User: The target is a bacterial protein containing a pyridoxamine 5'-phosphate oxidase N-terminal domain. The site spans helices, strands and loops, and the binder is a nanobody.

Target sequence: MLTPEQERFIAMQRVARLATADARGQPHVVPVCFVFLGGGFYIPVDEKPKRTLRLKRLRNIQENPRVALLVDTYDEDWRGLAWVMVQGEAEVLEGGPECREAVAALREKYPQYRAMALEERPMVRIRPQRAIAWAFAAAEGQPS

Starting nanobody: EVQLVESGGGLVQAGGSLRLSCVASGIGSSLFNMAWYRQPPGNERDWVATIAFGQTAYADSVKGRFTVSRDNAKNTLYLQMNSLEPEDTATYYCWDYQRKIWGQGTLVTVSS

Computed backbone of the complex, before any changes:
Amino acid sequence: MLTPEQERFIAMQRVARLATADARGQPHVVPVCFVFLGGGFYIPVDEKPKRTLRLKRLRNIQENPRVALLVDTYDEDWRGLAWVMVQGEAEVLEGGPECREAVAALREKYPQYRAMALEERPMVRIRPQRAIAWAFAAAEGQPS
Amino acid sequence: EVQLVESGGGLVQAGGSLRLSCVASGIGSSLFNMAWYRQPPGNERDWVATIAFGQTAYADSVKGRFTVSRDNAKNTLYLQMNSLEPEDTATYYCWDYQRKIWGQGTLVTVSS
């Protein structure tokens, strides 16, 4: 379960790293845009429909729904380092009211999506099951 | 655009206390991973304290005397400074690690 502060941190990040794996465990990691909405993560597919069918991450999710999503910040002052990793299950949504709500939220967060036909593309939904967070301030009180 | 404005600085005698505020304003100005820094006269900017995920960390020189806190409803970061020493004399800045922005600073002068 994400804490309110973890949700705030996540909401401020504009890029996450989505980790997927095929049925044999071959990892795949790519940067993604996302929104956190109604307790779930929604990740758009912004490739054209024909290219979408070839995306490794979508094939991976179909073979193995277990995924991880990492959001983080980097600062040259390492005291500002922080990240949250969310582990959960992904599903590829093909449309419907949930997708429309996610598309609206994505367009609010990323105005660039207003010029794209996201409604015609699949949406990845991640249901969080576990979250791990770290920041420099938390590490000061803990053994290495 | 988000702006950070510090206040609460001033002249105080050694052993005294001050509370600094850093108010964030502008659309989307919520605070989370924040720090206080200070710049003593003629010196470089030094880290003082950080707050993230409800956890805090402090420079050794201020540990036990300074407390960083945050009021999310007011978009305000605080630094409570107790048992002030002349060596605490500096301009104090808040820093937003997410947005990579500084405030304008507030001067604290501790007299002996």

How should I read the trials?

Expert: Structures and binding outcomes alike are computed rather than measured, and may be mistaken. Each trial is compared with the parent, the best design so far. Substituted residues are always the nanobody's, and their contact partners the target's. Numbering is sequential along each chain, with no antibody scheme.

User: Trial 1 changes G to L at position 28, F to L at 32 and 53, and T to S at 56. F32 touches target F9 and M12; F53 touches E5, Q6, F9, V84, W134 and A135. G28 and T56 contribute little contact.

Expert: Predicted binding is about unchanged, so the parent stays. L32 meets target R8 and M12, while L53 covers F9, A82, V84 and A135. Leucine probably preserves enough nonpolar packing.

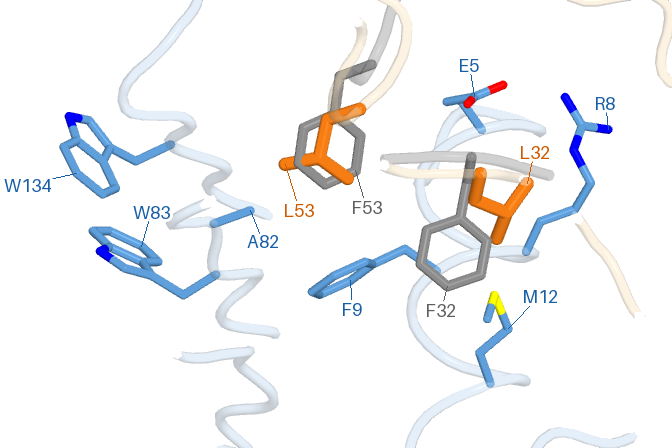
F to L at 53 and 32 near target F9, M12 and A82, with old side chains gray, new ones orange and target residues blue. These views use one predicted model apiece and draw its polar contacts as dashes; some don't hold up in repeat predictions, and the text doesn't count them.

User: Trial 2 changes S to G at 30, N to R at 33, A to I at 52 and Q to R at 55. N33 hydrogen-bonds to target G80's backbone, Q55 touches A137 and A138, and the others only graze the surface.

Expert: This is a better predicted binder and becomes the parent. R33 keeps the G80 bond and adds packing against F9 and T73, while I52 rests on G80 and A135. R55 touches A138. The longer side chains at 33 and 52 may fill empty space, though no substitution is isolated.

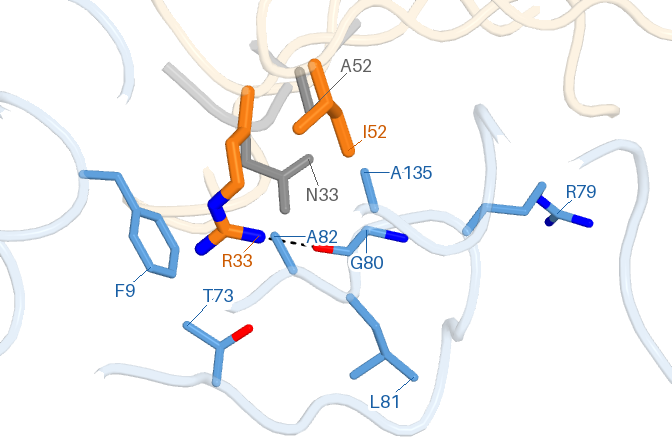
N to R at 33 and A to I at 52, with target F9, T73, G80 and A135.

User: Trial 3 changes F to Y at 32 and R to S at 33. F32 lies against target R8, F9 and M12, and R33 against F9, T73 and G80.

Expert: The pair makes a poorer predicted binder. Y32 bonds to E5's backbone but leaves M12, and S33 only brushes F9. Serine seems too short to do arginine's job.

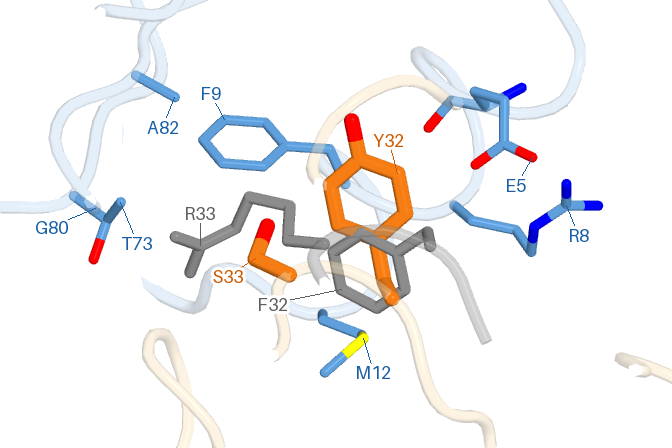
F to Y at 32 and R to S at 33, with target E5, F9 and G80.

User: Trial 4 changes G to Y at 30, I to V at 52, F to V at 53 and G to A at 54. G30 grazes target R8, I52 touches G80 and A135, F53 sits among F9, A82, V84 and their neighbours, and G54's backbone bonds to E5.

Expert: The variant is a poorer predicted binder. Y30 bonds to R8, but V52 makes only faint contact, and V53 and A54 touch just E5. The valines probably leave the nonpolar patch underfilled.

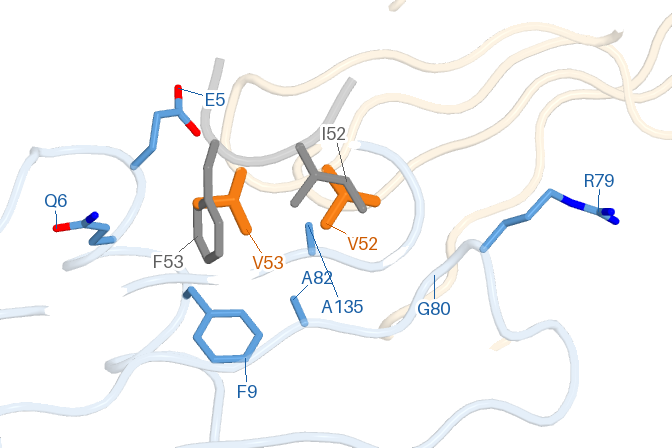
F to V at 53 and I to V at 52, with target F9, A82 and A135.

User: Trial 5 changes G to P at 28, R to G at 33, F to L at 53 and G to R at 54. G28 has no stable partner; the rest engage target G80, F9 and E5.

Expert: It is a far poorer predicted binder, with no reliable placement on the target. Losing the R33 side chain is one plausible cause.

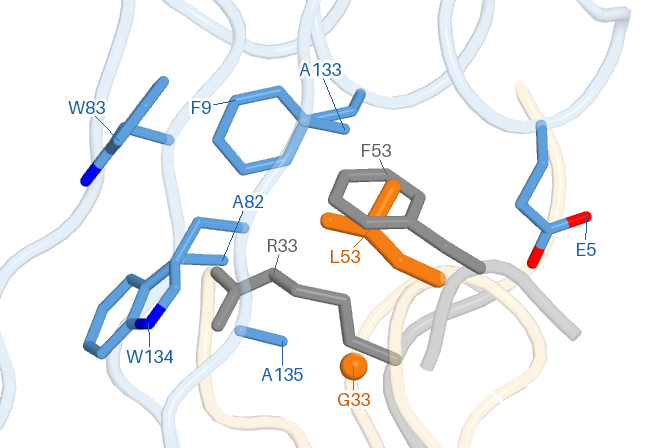
F to L at 53 and R to G at 33, with target F9, A82 and W134.

User: Trial 6 changes F to K at 32, I to N at 52, Y to L at 97 and Q to V at 98. F32 and I52 touch target F9 and A135 respectively, Y97 covers D77, R79 and G80, and Q98 bonds to Q13.

Expert: The result is a much poorer predicted binder whose position is uncertain. Putting polar groups where nonpolar side chains packed may contribute.

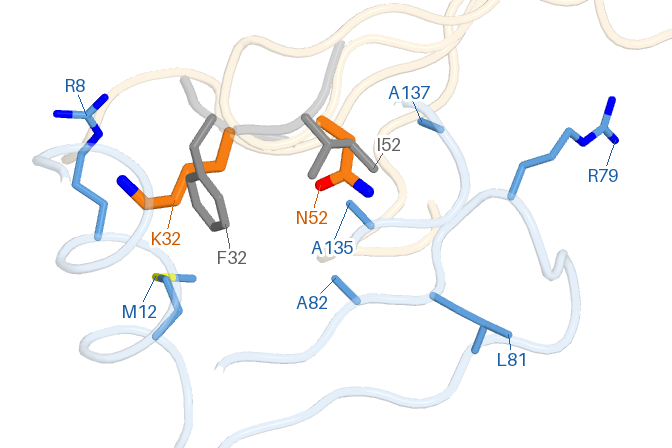
I to N at 52 and F to K at 32, with target R8, M12 and A135.

User: Trial 7 changes G to I at 30, F to L at 53, R to K at 55 and Q to M at 98. G30 grazes target R8, F53 covers the F9 patch, R55 touches A138, and Q98 meets M12 and Q13.

Expert: A poorer predicted binder emerges. L53 retains only Q6, F9 and V84, and M98 keeps M12 but loses the Q13 hydrogen bond. Both losses could matter.

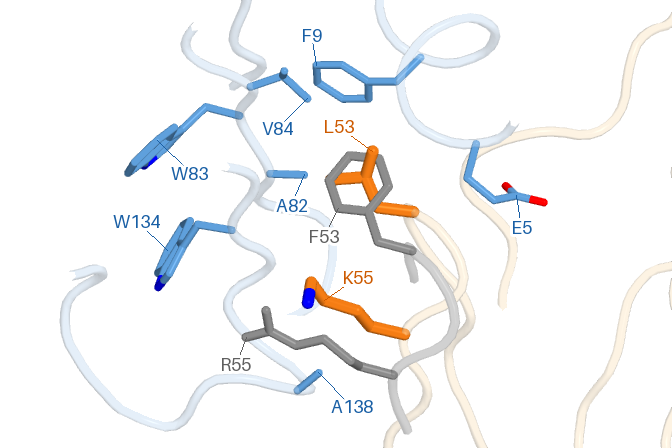
F to L at 53 and R to K at 55, with target F9, V84 and A138.

User: Trial 8 changes F to W at 32, which touches target R8, F9 and M12, and R to Y at 55, which touches A138.

Expert: It is a comparable predicted binder, and the parent stays. W32 lies against E5 and R8, and Y55 keeps A138. Position 55 apparently needs no positive charge.

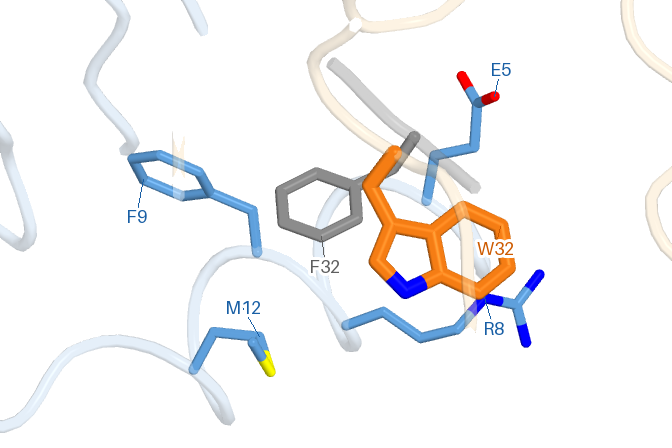
F to W at 32, with target E5, R8, F9 and M12.

User: Trial 9 changes T to V at 50, which touches target A137, and F to L at 53, in the F9 patch.

Expert: Predicted binding hardly moves, so neither is kept. V50 only skims the target, L53 holds Q6, F9, A82 and V84, and R33 gains a salt bridge to D75. Leucine again looks adequate.

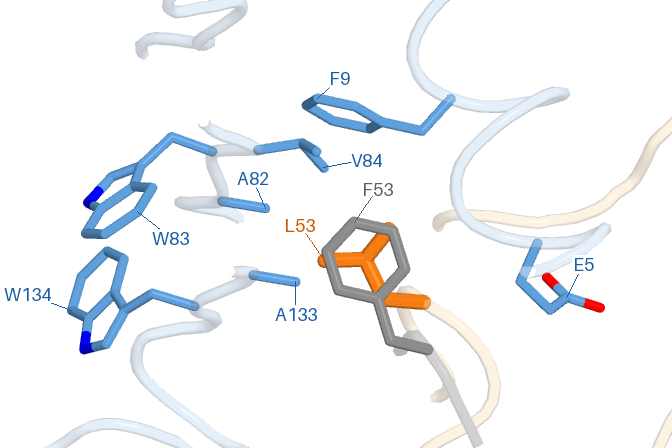
F to L at 53, with target F9, A82 and V84.

User: Trial 10 changes G to S at 30, F to G at 32, T to D at 50 and Y to A at 97. G30 grazes target R8; the others rest on F9, A137 and the D77 loop, respectively.

Expert: This gives a far poorer predicted binder with no dependable fit. Removing both aromatic side chains probably strips away too much packing.

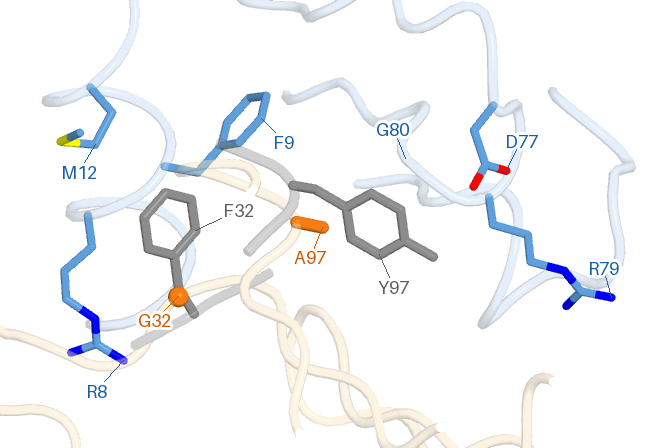
F to G at 32 and Y to A at 97, with target F9, M12, D77 and R79.

User: Trial 11 changes F to Y at both 32 and 53, which each touch target F9.

Expert: The added hydroxyls yield a poorer predicted binder. Y32 leaves F9 and M12, while Y53 keeps F9 and A82 but loses V84, A133 and W134. A hydroxyl may be awkward to bury on these nonpolar surfaces.

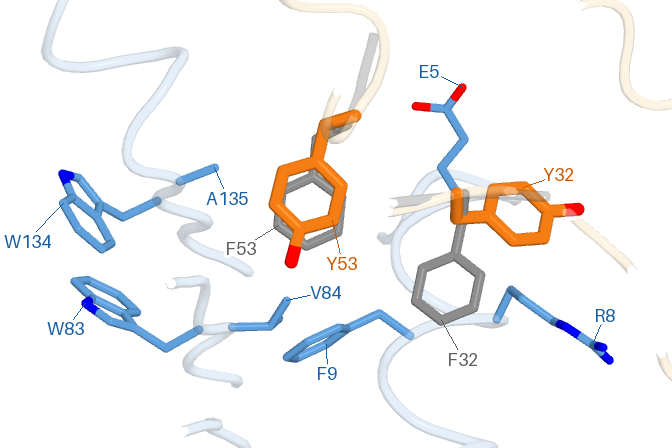
F to Y at 53 and 32, with target F9, V84 and W134.

User: Trial 12 changes G to W at 28, S to Q at 29, R to F at 55 and Y to L at 97. The first two lack stable partners, R55 touches target A138, and Y97 covers D77, R79 and G80.

Expert: It comes out a poorer predicted binder. Q29 reaches R8 and M12, and F55 keeps A138, but L97 touches only G80. Reduced coverage of that loop is the likeliest cost.

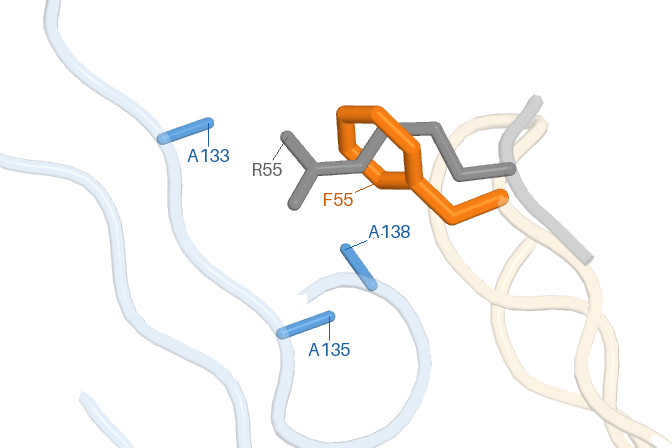
R to F at 55, with target A133, A135 and A138.

User: Trial 13 changes F to V at 32, which touches target R8, F9 and M12, and A to G at 57, which touches A137.

Expert: Together they make a better predicted binder, the new parent. V32 meets E5, R8 and F9, nanobody S29 now reaches M12, and G57 only grazes A137. Smaller residues may let the loops settle, but the contacts do not establish why.

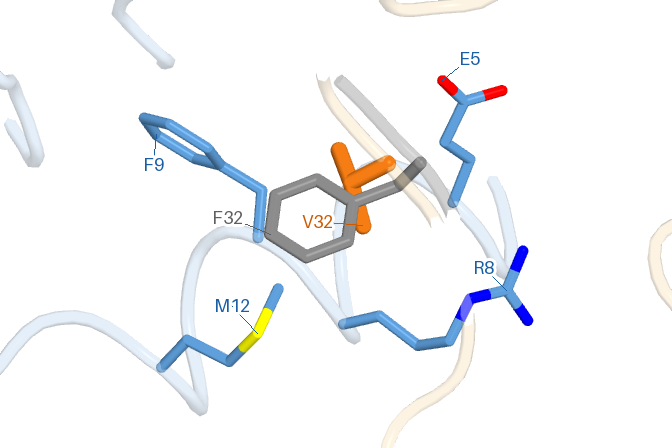
F to V at 32, with target E5, R8, F9 and M12.

User: Trial 14 changes R to T at 33 and F to H at 53. R33 holds target F9, T73 and G80, and F53 spans the patch from F9 to V84.

Expert: This is a much poorer predicted binder, lacking a credible placement. Threonine has less reach, and histidine is probably too polar for the patch.

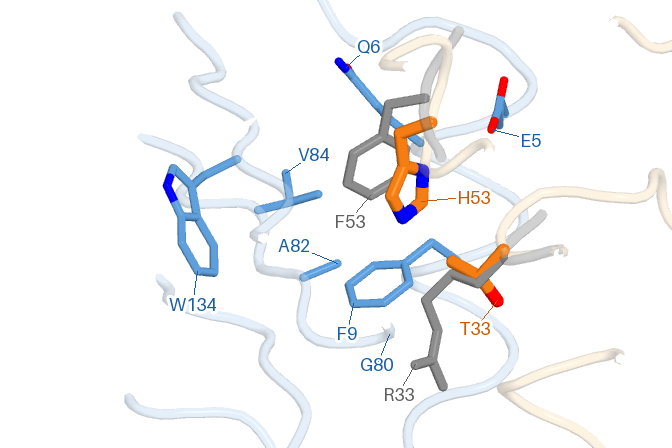
F to H at 53 and R to T at 33, overlaid on the parent's pose, with target F9, G80 and V84.

User: Trial 15 changes T to A at 50, F to L at 53, G to E at 54 and Y to D at 97. These contact target A137, the F9 patch, E5 and the D77 loop, respectively.

Expert: The combination is a far poorer predicted binder. E54 bonds to T3 and Q6, but L53 keeps only F9 and A82, and D97 lies near target D75. Repulsion between those aspartates likely compounds the lost packing.

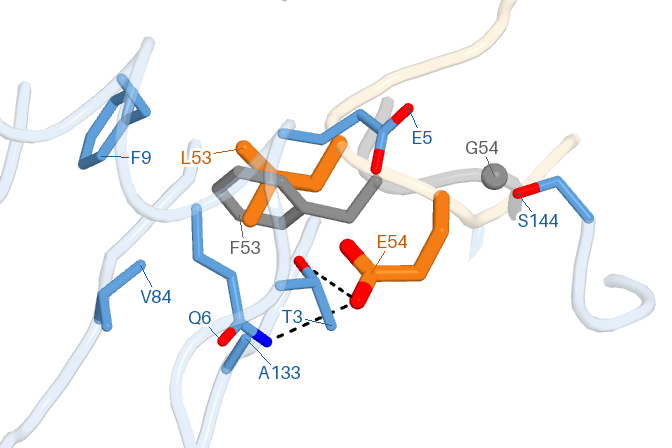
F to L at 53 and G to E at 54, with target T3, E5, Q6 and F9.

User: Trial 16 changes R to G at 33 and F to H at 53, both of which touch target F9.

Expert: Again the variant is a far poorer predicted binder with no trustworthy pose. Both F9 partners change together, so their shares of the loss cannot be separated.

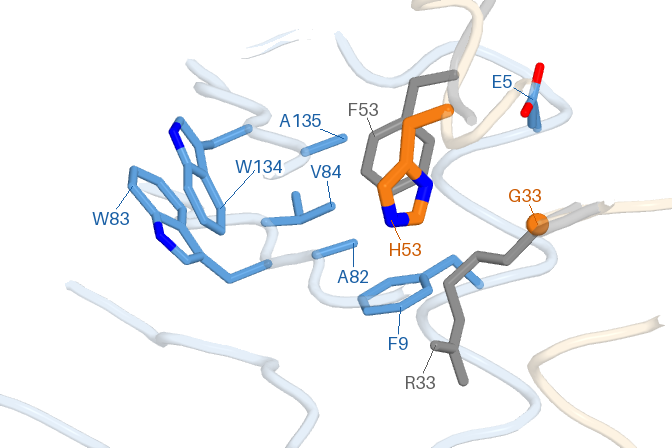
F to H at 53 and R to G at 33, overlaid on the parent's pose, with target F9, A82 and V84.

User: Trial 17 changes G to N at 54, whose backbone bonds to target E5, and R to Y at 55, which touches A138.

Expert: This one is a better predicted binder and becomes the parent. N54 has no lasting contact, while Y55 covers A135 as well as A138. A flat ring may suit those alanines, but Y55 brought no net gain in trial 8, so N54 or the changed surroundings may matter.

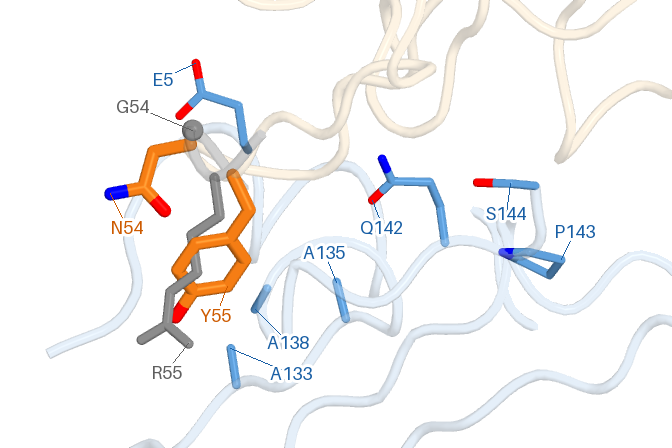
R to Y at 55 and G to N at 54, with target E5, A135 and A138.

User: Which design is best overall?

Expert: The trial 17 design is a far better predicted binder than the start, with a confidently modelled interface. It carries G30, V32, R33, I52, N54, Y55 and G57.

Final nanobody: EVQLVESGGGLVQAGGSLRLSCVASGIGSGLVRMAWYRQPPGNERDWVATIIFNYTGYADSVKGRFTVSRDNAKNTLYLQMNSLEPEDTATYYCWDYQRKIWGQGTLVTVSS

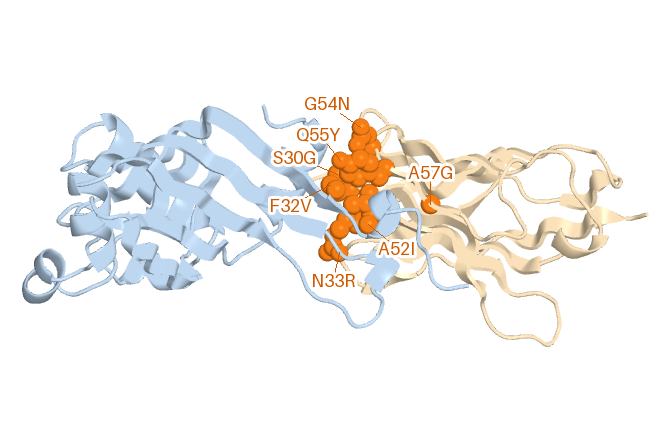
The final complex, with target pale blue, binder pale orange and side chains differing from the start as orange spheres.

User: What does this target want from a binder?

Expert: The predictions favor nonpolar coverage of target F9, A82, V84 and A135, with nanobody F53 and I52; leucine sometimes suffices at 53. They favor a long arginine at 33 reaching G80's backbone, compact valine at 32, and tyrosine at 97 over R79 and G80. Position 55 is more permissive.

Polar contacts complete the interface: nanobody Y37 with target D77 and R79, R70 with E5, Q98 with Q13, and K100 with D75.

Since substitutions came in groups, the cautions are inferences. The predictions disfavor short residues at 33, valine or polar rings at 53, tyrosine at 32, and replacing Y97, especially with an acid near target D75.